Client: The target is a DUF1090 family protein from Vibrio: MKIYQGVLALTLLIASGTTWAQSCSDKIGCAEKTCQIETQLEMAKLHDNQDKEAGLTTALQQAKLHCTDASLESNLYDDISDVQKDMAEHKADLVEAMQDNKADKIKKYQDKIAEDEQKLDQLQLEAAKFKK

The starting minibinder is: DDYVKAIEILIKLIQELFPDDDEIDKLIQALKKILEKNKDNDEFMEQIPDTLIQIVRSLLFDKMIKIKKIIDDNQ

In silico complex, binder last:
């Protein structure tokens, strides 16, 4: 009986949380960031987590004061540049693994390059949001 | 059978697509050494063309991102 009631309450909270995450999905840039912080702040309030609530209140205030879509776009291009640099290093490591005929390392760095390309695809999609 | 020919074609393709690039020149020299050292190792040479195709695709992908940024910055 008591265990059953606790499970039901937890299930309802999970469903509500899913709905809140979806409400931010139609936003971009600073609006999306602010929405995500506000959602986390509401969860901290619901759970009476005063330390997390205080930290998220400060984060929200800082975001509202300092976030600009221009700075978020600049950070995306910095992240793209950083991933391109990592990918160049992984290509060099792949060639070294080929020179040493190290099959495990060849596979490792092939996988890392594929991961880098996935990150670049994601970052490119995020950056495209700021062009129109 | 002709993995050596396939690898030589891929190296020439890299040279044509990325002329006057010092990092690509270093890559090409390393690939030529791999070919010379391993040309009689059929199992190793079998996997090399697919690996080089991945490297070429990755180099083109990186170049396209840089070109896209230049185009966007001039809009």
């Amino acid at each position: 009986m008591k265990i059953y009631q606790g499970v039901l309450a937890l299930t309802l909270l999970i469903a509500s949380g899913t709905t809140w995450a979806q409400s931010c999905s139609d936003k971009i840039g600073c609006a999306e960031k602010t929405c995500q912080i506000e959602t986390q702040l509401e969860m901290a309030k619901l759970h009476d987590n005063q330390d997390k609530e205080a930290g998220l209140t400060t984060a929200l205030q800082q975001a509202k004061l300092h976030c600009t879509d221009a700075s978020l776009e600049s950070n995306l291009y910095d992240d793209i540049s950083d991933v391109q640099k990592d990918m160049a290093e992984h290509k060099a490591d792949l060639v070294e693994a080929m020179q040493d005929n190290k099959a495990d390392k060849i596979k490792k760095y092939q996988d890392k390059i594929a991961e880098d390309e996935q990150k670049l695809d994601q970052l490119q999609l995020e950056a495209a949001k700021f062009k129109k | 059978d002709d993995y050596v020919k396939a690898i030589e074609i891929l190296i020439k393709l890299i040279q044509e697509l990325f002329p006057d690039d010092d990092e690509i020149d270093k890559l090409i020299q390393a690939l030529k050494k791999i070919l010379e050292k391993n040309k009689d190792n059929d199992e190793f040479m079998e996997q090399i063309p697919d690996t080089l195709i991945q490297i070429v695709r990755s180099l083109l992908f990186d170049k396209m991102i840089k070109i896209k940024k230049i185009i966007d910055d001039n809009q």

Consultant: All structures and outcomes here are computed predictions, not measurements.

Client: What does D50→K do in the binder's third helix?

Consultant: It is predicted to diminish binding greatly. D50 has no stable target contact, and the mutant cannot be placed reliably on the target, so contacts do not explain the cost of reversing this charge. The starting design remains the current lead.

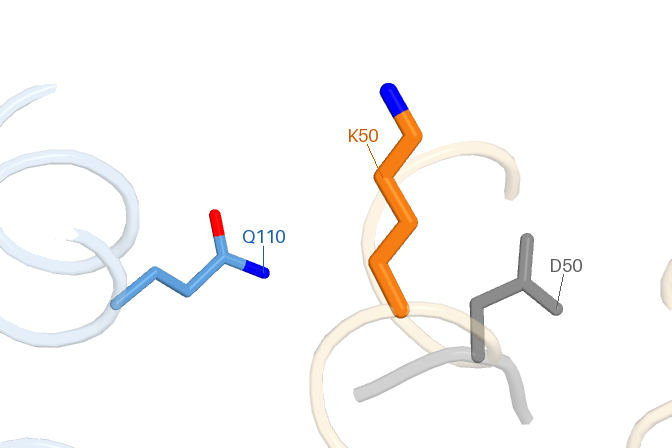
D50→K is shown with target Q110, with the old side chain gray, the new one orange and the target residue blue. In every panel, a dashed line is a polar contact in that particular model; the discussion ignores those that don't recur across predictions.

Client: And L27→I, in the second helix?

Consultant: It is predicted to be harmless. Leucine rests against target V95, whereas isoleucine only grazes target K91 and V95. Binder S58 loses its hydrogen bond to K91, while binder L52 takes over from F44 against target M98.

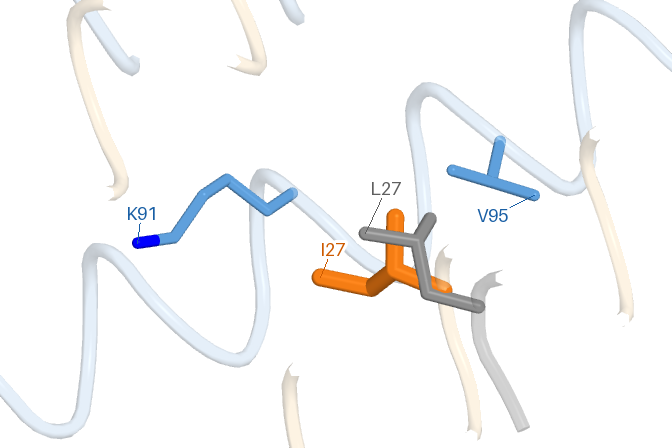
L27→I with target K91 and V95.

Client: What about F44→L + L59→Q, both in the third helix?

Consultant: This mutant comes out behind in the prediction. The smaller L44 keeps target N101 but loses M98. Q59 hydrogen-bonds to target K91 where leucine packed against it, and binder L27 leaves target V95. Lost hydrophobic contact may outweigh the new bond, though neither replacement can be blamed alone.

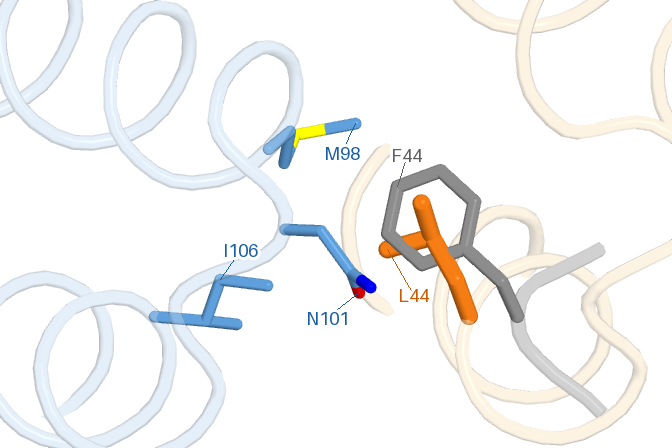
F44→L with target M98, N101 and I106.

Client: How does I55→M + K68→Y fare, on the same helix?

Consultant: It is far less likely to bind, by the model. Originally, I55 lies against target L94 and K68 just brushes target Q124. The mutant has no dependable bound arrangement, so the cause is unclear.

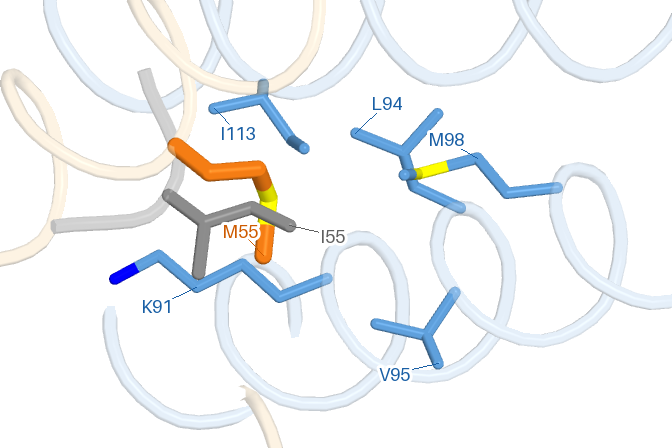
I55→M with target K91, L94, V95, M98 and I113.

Client: And F44→V + L59→M?

Consultant: The pair is predicted to destabilize the complex severely. F44 normally covers target M98 and N101, and L59 meets target K91. Valine may be too short to stand in for the ring, but the mutant's placement is uncertain and the two effects cannot be separated.

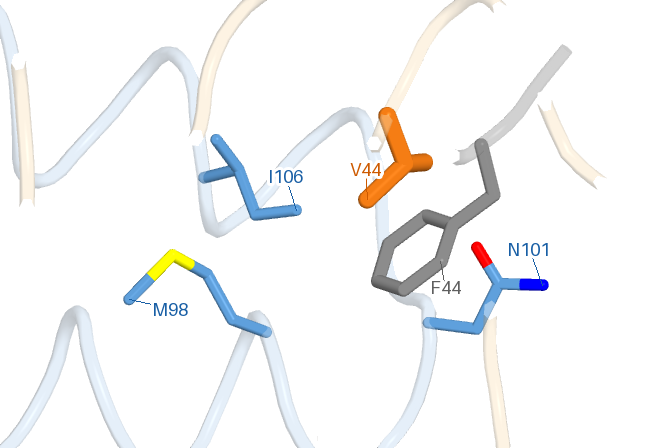
F44→V with target M98, N101 and I106.

Client: What happens with Q47→L, early in the third helix?

Consultant: It is predicted to boost binding, and becomes the current lead. Glutamine hardly reaches target I106, while leucine settles against target A103. Binder F44 gains target I106 and binder N38 hydrogen-bonds to target N101, although binder L27 loses V95. A nonpolar side chain plausibly suits this alanine and isoleucine patch better than an amide.

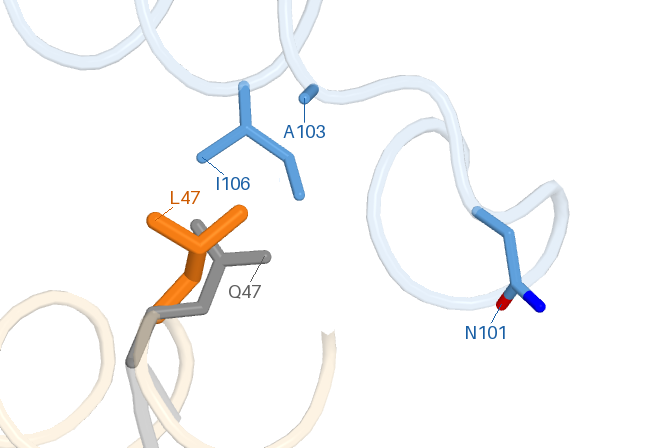
Q47→L with target N101, A103 and I106.

Client: With L47 in place, what does D50→K do?

Consultant: It comes out far behind in the prediction. Unlike the unengaged aspartate, lysine lies against target Q110 and forms a salt bridge with D111. But the binder shifts: its F44 and I48 lose target M98, and its I34 loses target Q99. New packing by binder L27 and A30 apparently cannot compensate.

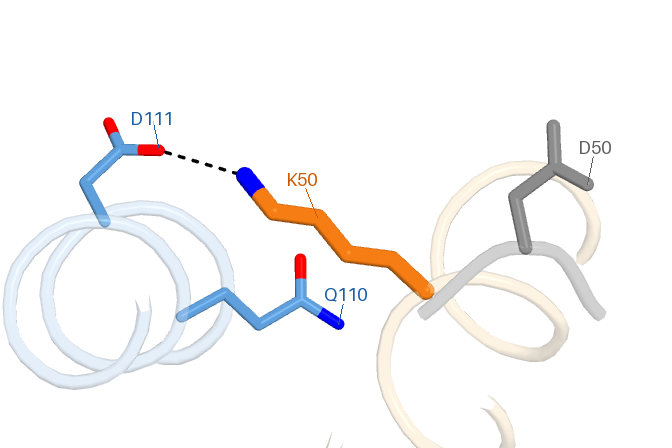
D50→K with target Q110 and D111, the old binder overlaid on the new pose.

Client: And D50→K + S58→V?

Consultant: Together they are predicted to stabilize the complex, and both enter the current lead. K50 gains target Q110. Midway along the third helix, valine trades serine's hydrogen bond to target K91 for packing against M87 and K91. Binder L47 adds target I106 and K107, while binder F61 and I65 lose some contacts.

Since D50→K alone does poorly on the same background, valine makes the difference, probably by fitting against the methionine and the hydrocarbon stem of K91. Whether K50 adds anything alongside it is unknown.

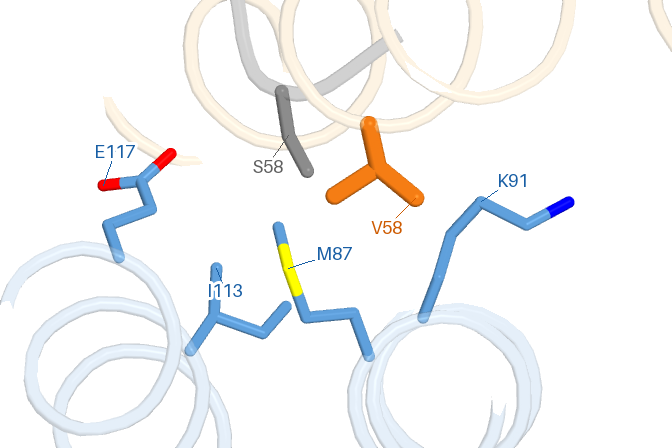
S58→V with target M87, K91, I113 and E117.

Client: What about Q54→I, a helical turn before V58?

Consultant: This replacement is predicted to be very harmful. Both side chains touch target Q110 and I113, but only glutamine can hydrogen-bond to the Q110 backbone. The binder moves, and its I48, T51 and I55 lose contacts with target M98, L94 and K91, respectively. That bond may keep the helix aligned, and a new salt bridge from binder K50 to target D111 seems no substitute.

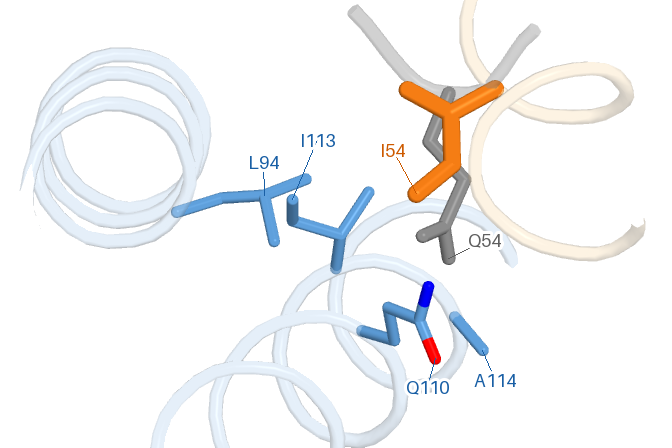
Q54→I with target L94, Q110, I113 and A114.

Client: How does L27→A + F61→R compare?

Consultant: By the model, it is much less likely to bind. Alanine keeps leucine's faint contact with target V95 but not with M98. Late in the third helix, arginine keeps phenylalanine's contact with target L120 and exchanges Q84 for a D121 salt bridge and a Q124 hydrogen bond. Binder L47 loses its backbone bond to target Q110, and binder L59 leaves target K91. Those losses may matter, but either replacement could cause them.

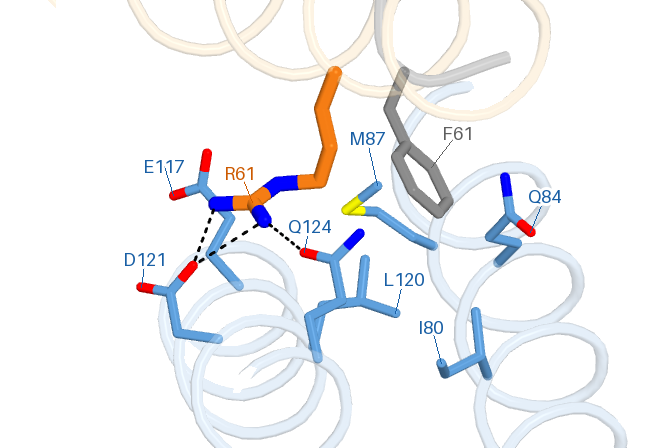
F61→R with target Q84, L120, D121 and Q124.

Client: What does L27→I do on the current lead?

Consultant: Here it is predicted to diminish binding sharply. Isoleucine meets target V95 more firmly than leucine now does, yet binder N38 loses its bond to target N101 and binder I48 loses target M98. Branching nearer the backbone may nudge the helices, a change the starting design apparently absorbs more easily.

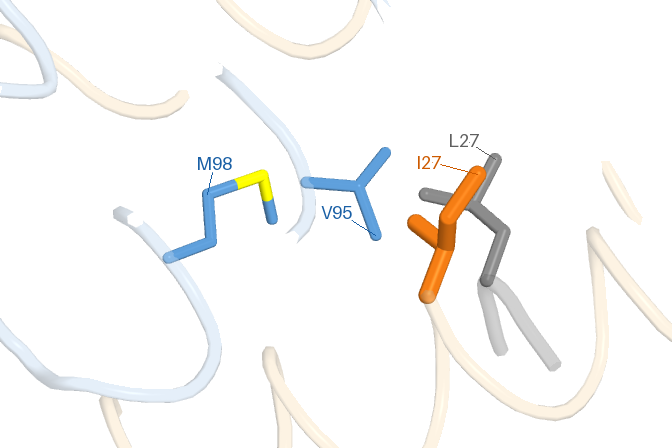
L27→I with target V95 and M98.

Client: And I65→L, toward the end of the third helix?

Consultant: It comes out level in the prediction, so I65 stays. Leucine retains target Q84 and adds I80, while binder K68 reaches target Y77. Extra contact at this edge seems to count for little.

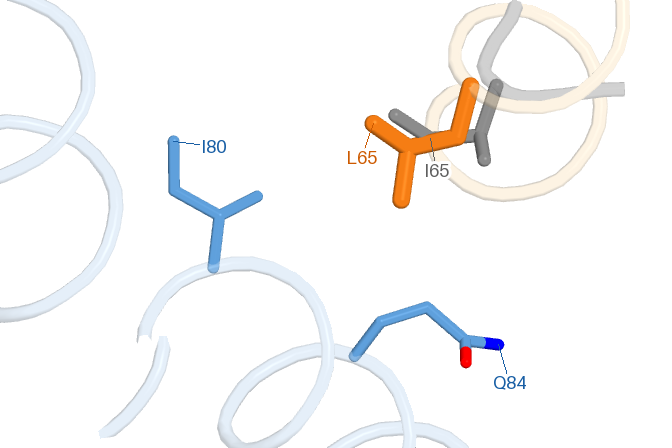
I65→L with target I80 and Q84.

Client: What about T51→S, within the third helix?

Consultant: It is predicted to be helpful, and joins the current lead. Serine preserves both threonine's packing against target L94 and its hydrogen bond to target Q110, while binder L31 loses target M98. The contacts do not explain the gain, though dropping a methyl group while keeping the hydroxyl might ease crowding.

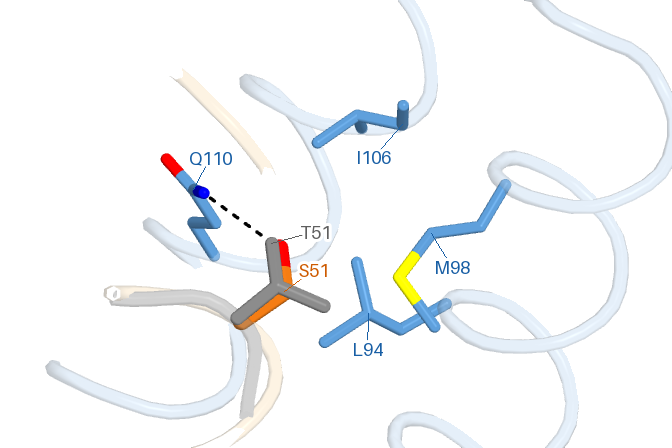
T51→S with target L94, M98, I106 and Q110.

Client: How does F61→R + D62→E fare?

Consultant: Predicted binding is about unchanged, and the pair is not kept. Arginine retains target M87 and L120, loses Q84, and forms salt bridges with E117 and D121. Binder position 62 swaps a hydrogen bond to target Q84 for a salt bridge with K91. Such charge pairs may only repay the cost of shedding water.

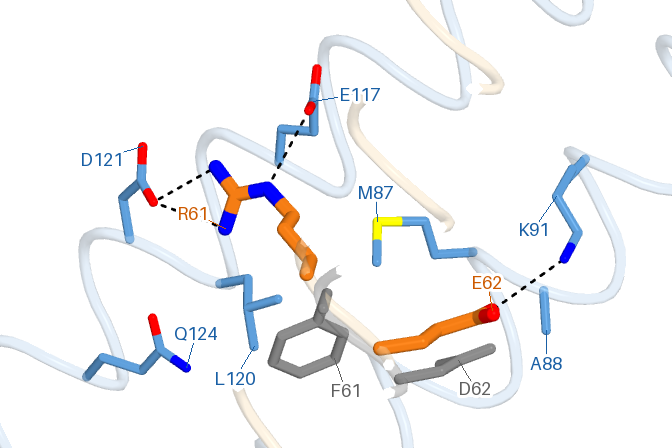
F61→R + D62→E with target M87, K91, E117, L120 and D121.

Client: And F61→R alone?

Consultant: It is predicted to be harmless, but no improvement. Arginine keeps target L120 and trades the ring's packing on Q84 and M87 for a D121 salt bridge and a Q124 hydrogen bond. Binder D62 loses its bond to Q84. This casts suspicion on L27→A in the earlier pair, although that mutant has T51 rather than S51.

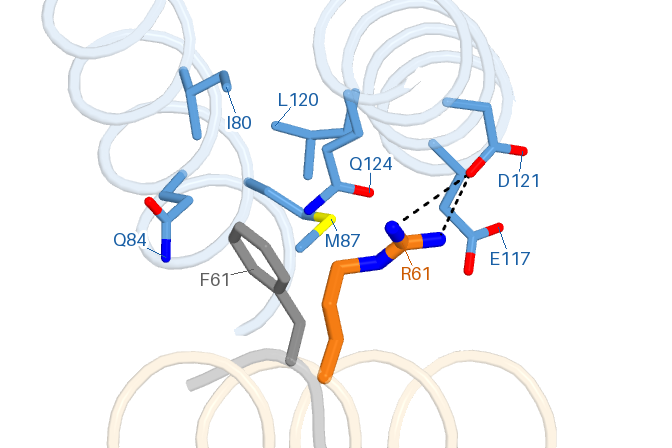
F61→R with target Q84, M87, L120, D121 and Q124.

Client: What does K68→N do, near the binder's tail?

Consultant: The prediction puts it even with the current lead. Lysine sits near target K131, another positive charge, whereas asparagine has no lasting partner. Any repulsion there is presumably weak, and K68 stays.

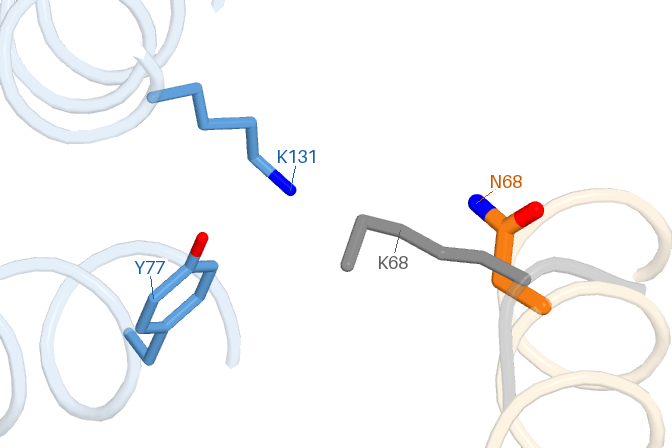
K68→N with target Y77 and K131.

Client: What about combining F61→R + I65→L?

Consultant: This mutant is about as likely to bind, by the model, and is not carried forward. R61 keeps target M87 and L120 and exchanges Q84 for polar links to D121 and Q124. L65 only skims target Q84, where isoleucine sat snugly. Binder D62 also loses Q84 and binder I34 loses target Q99, so gains and losses may cancel.

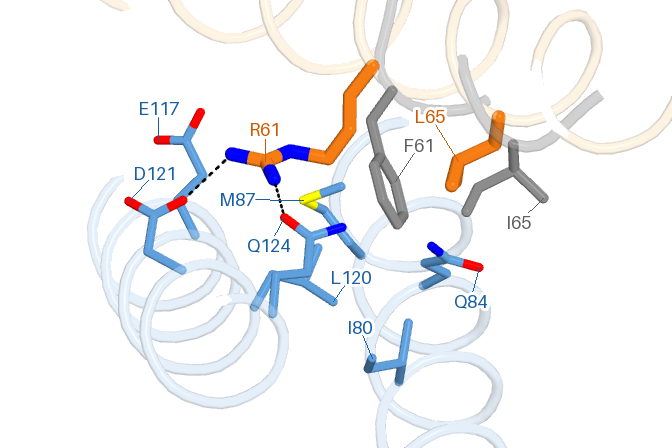
F61→R + I65→L with target Q84, M87, L120, D121 and Q124.

Client: And N38→T, in the second helix?

Consultant: It is predicted to destabilize the complex greatly. Asparagine hydrogen-bonds to N101 in a target loop, while the shorter threonine finds no steady partner. Packing also rearranges, with binder S51, L52 and I55 gaining contacts as L27, A30 and L59 lose them. The loop bond may help position the binder.

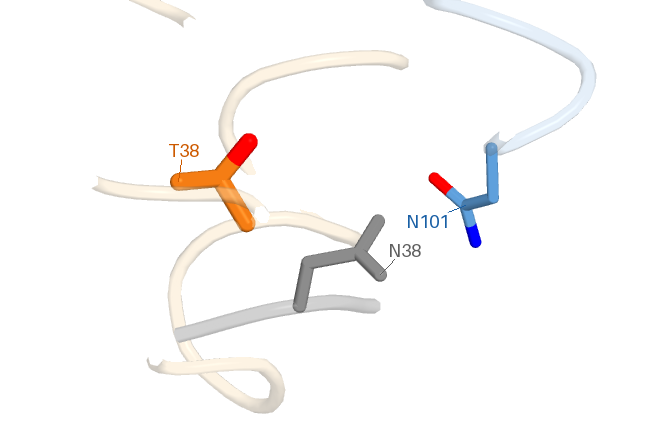
N38→T with target N101.

Client: How does F44→T compare?

Consultant: It is predicted to be neutral, so F44 stays. Threonine gives up the ring's contacts with target M98 and I106, but hydrogen-bonds to N101 and touches A103. Binder E23 gains a salt bridge with target K91, while binder I34 loses its packing and N38 its bond to N101. T44 may take over that loop bond, which would explain why losing it from N38 is tolerated here.

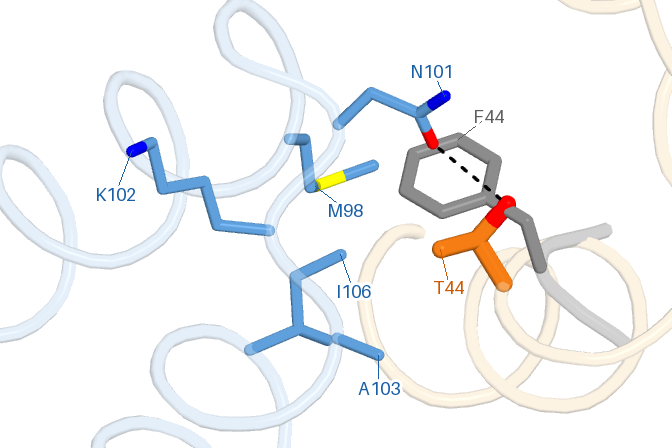
F44→T with target M98, N101, A103 and I106.

Client: Which design is best overall?

Consultant: The one carrying Q47→L + D50→K + T51→S + S58→V, which comes out far ahead of the start in the prediction and has a confidently modelled interface: DDYVKAIEILIKLIQELFPDDDEIDKLIQALKKILEKNKDNDEFMELIPKSLIQIVRVLLFDKMIKIKKIIDDNQ

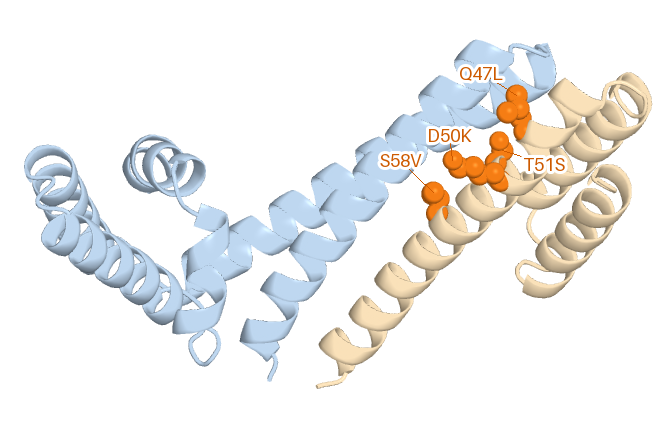
The final complex, with the target pale blue, the binder pale orange and side chains that differ from the start as orange spheres.

Client: What does this target want from a binder?

Consultant: The predictions favor a nonpolar stripe along the binder's third helix: L47 against target A103, I106 and K107; I48 against M98; I55 against K91 and L94; and V58 against M87 and K91, with L59 alongside. From the second helix, binder L27 and I34 cover target V95, M98 and Q99.

They also favor a few well-placed polar groups: a small hydroxyl side chain at binder position 51 for target Q110, glutamine at 54 for that residue's backbone, and a hydrogen-bond partner for target N101, here binder N38. Binder position 44 accepts phenylalanine or threonine, and 61, 65 and 68 tolerate the single replacements tried.

They argue against removing the Q110 backbone bond, leaving target N101 without a hydrogen bond, altering binder L27 in the improved interface, or introducing K50 without V58. Extra salt bridges bring no predicted gain in binding in these mutants, so they are a poor trade for the central packing and hydrogen bonds.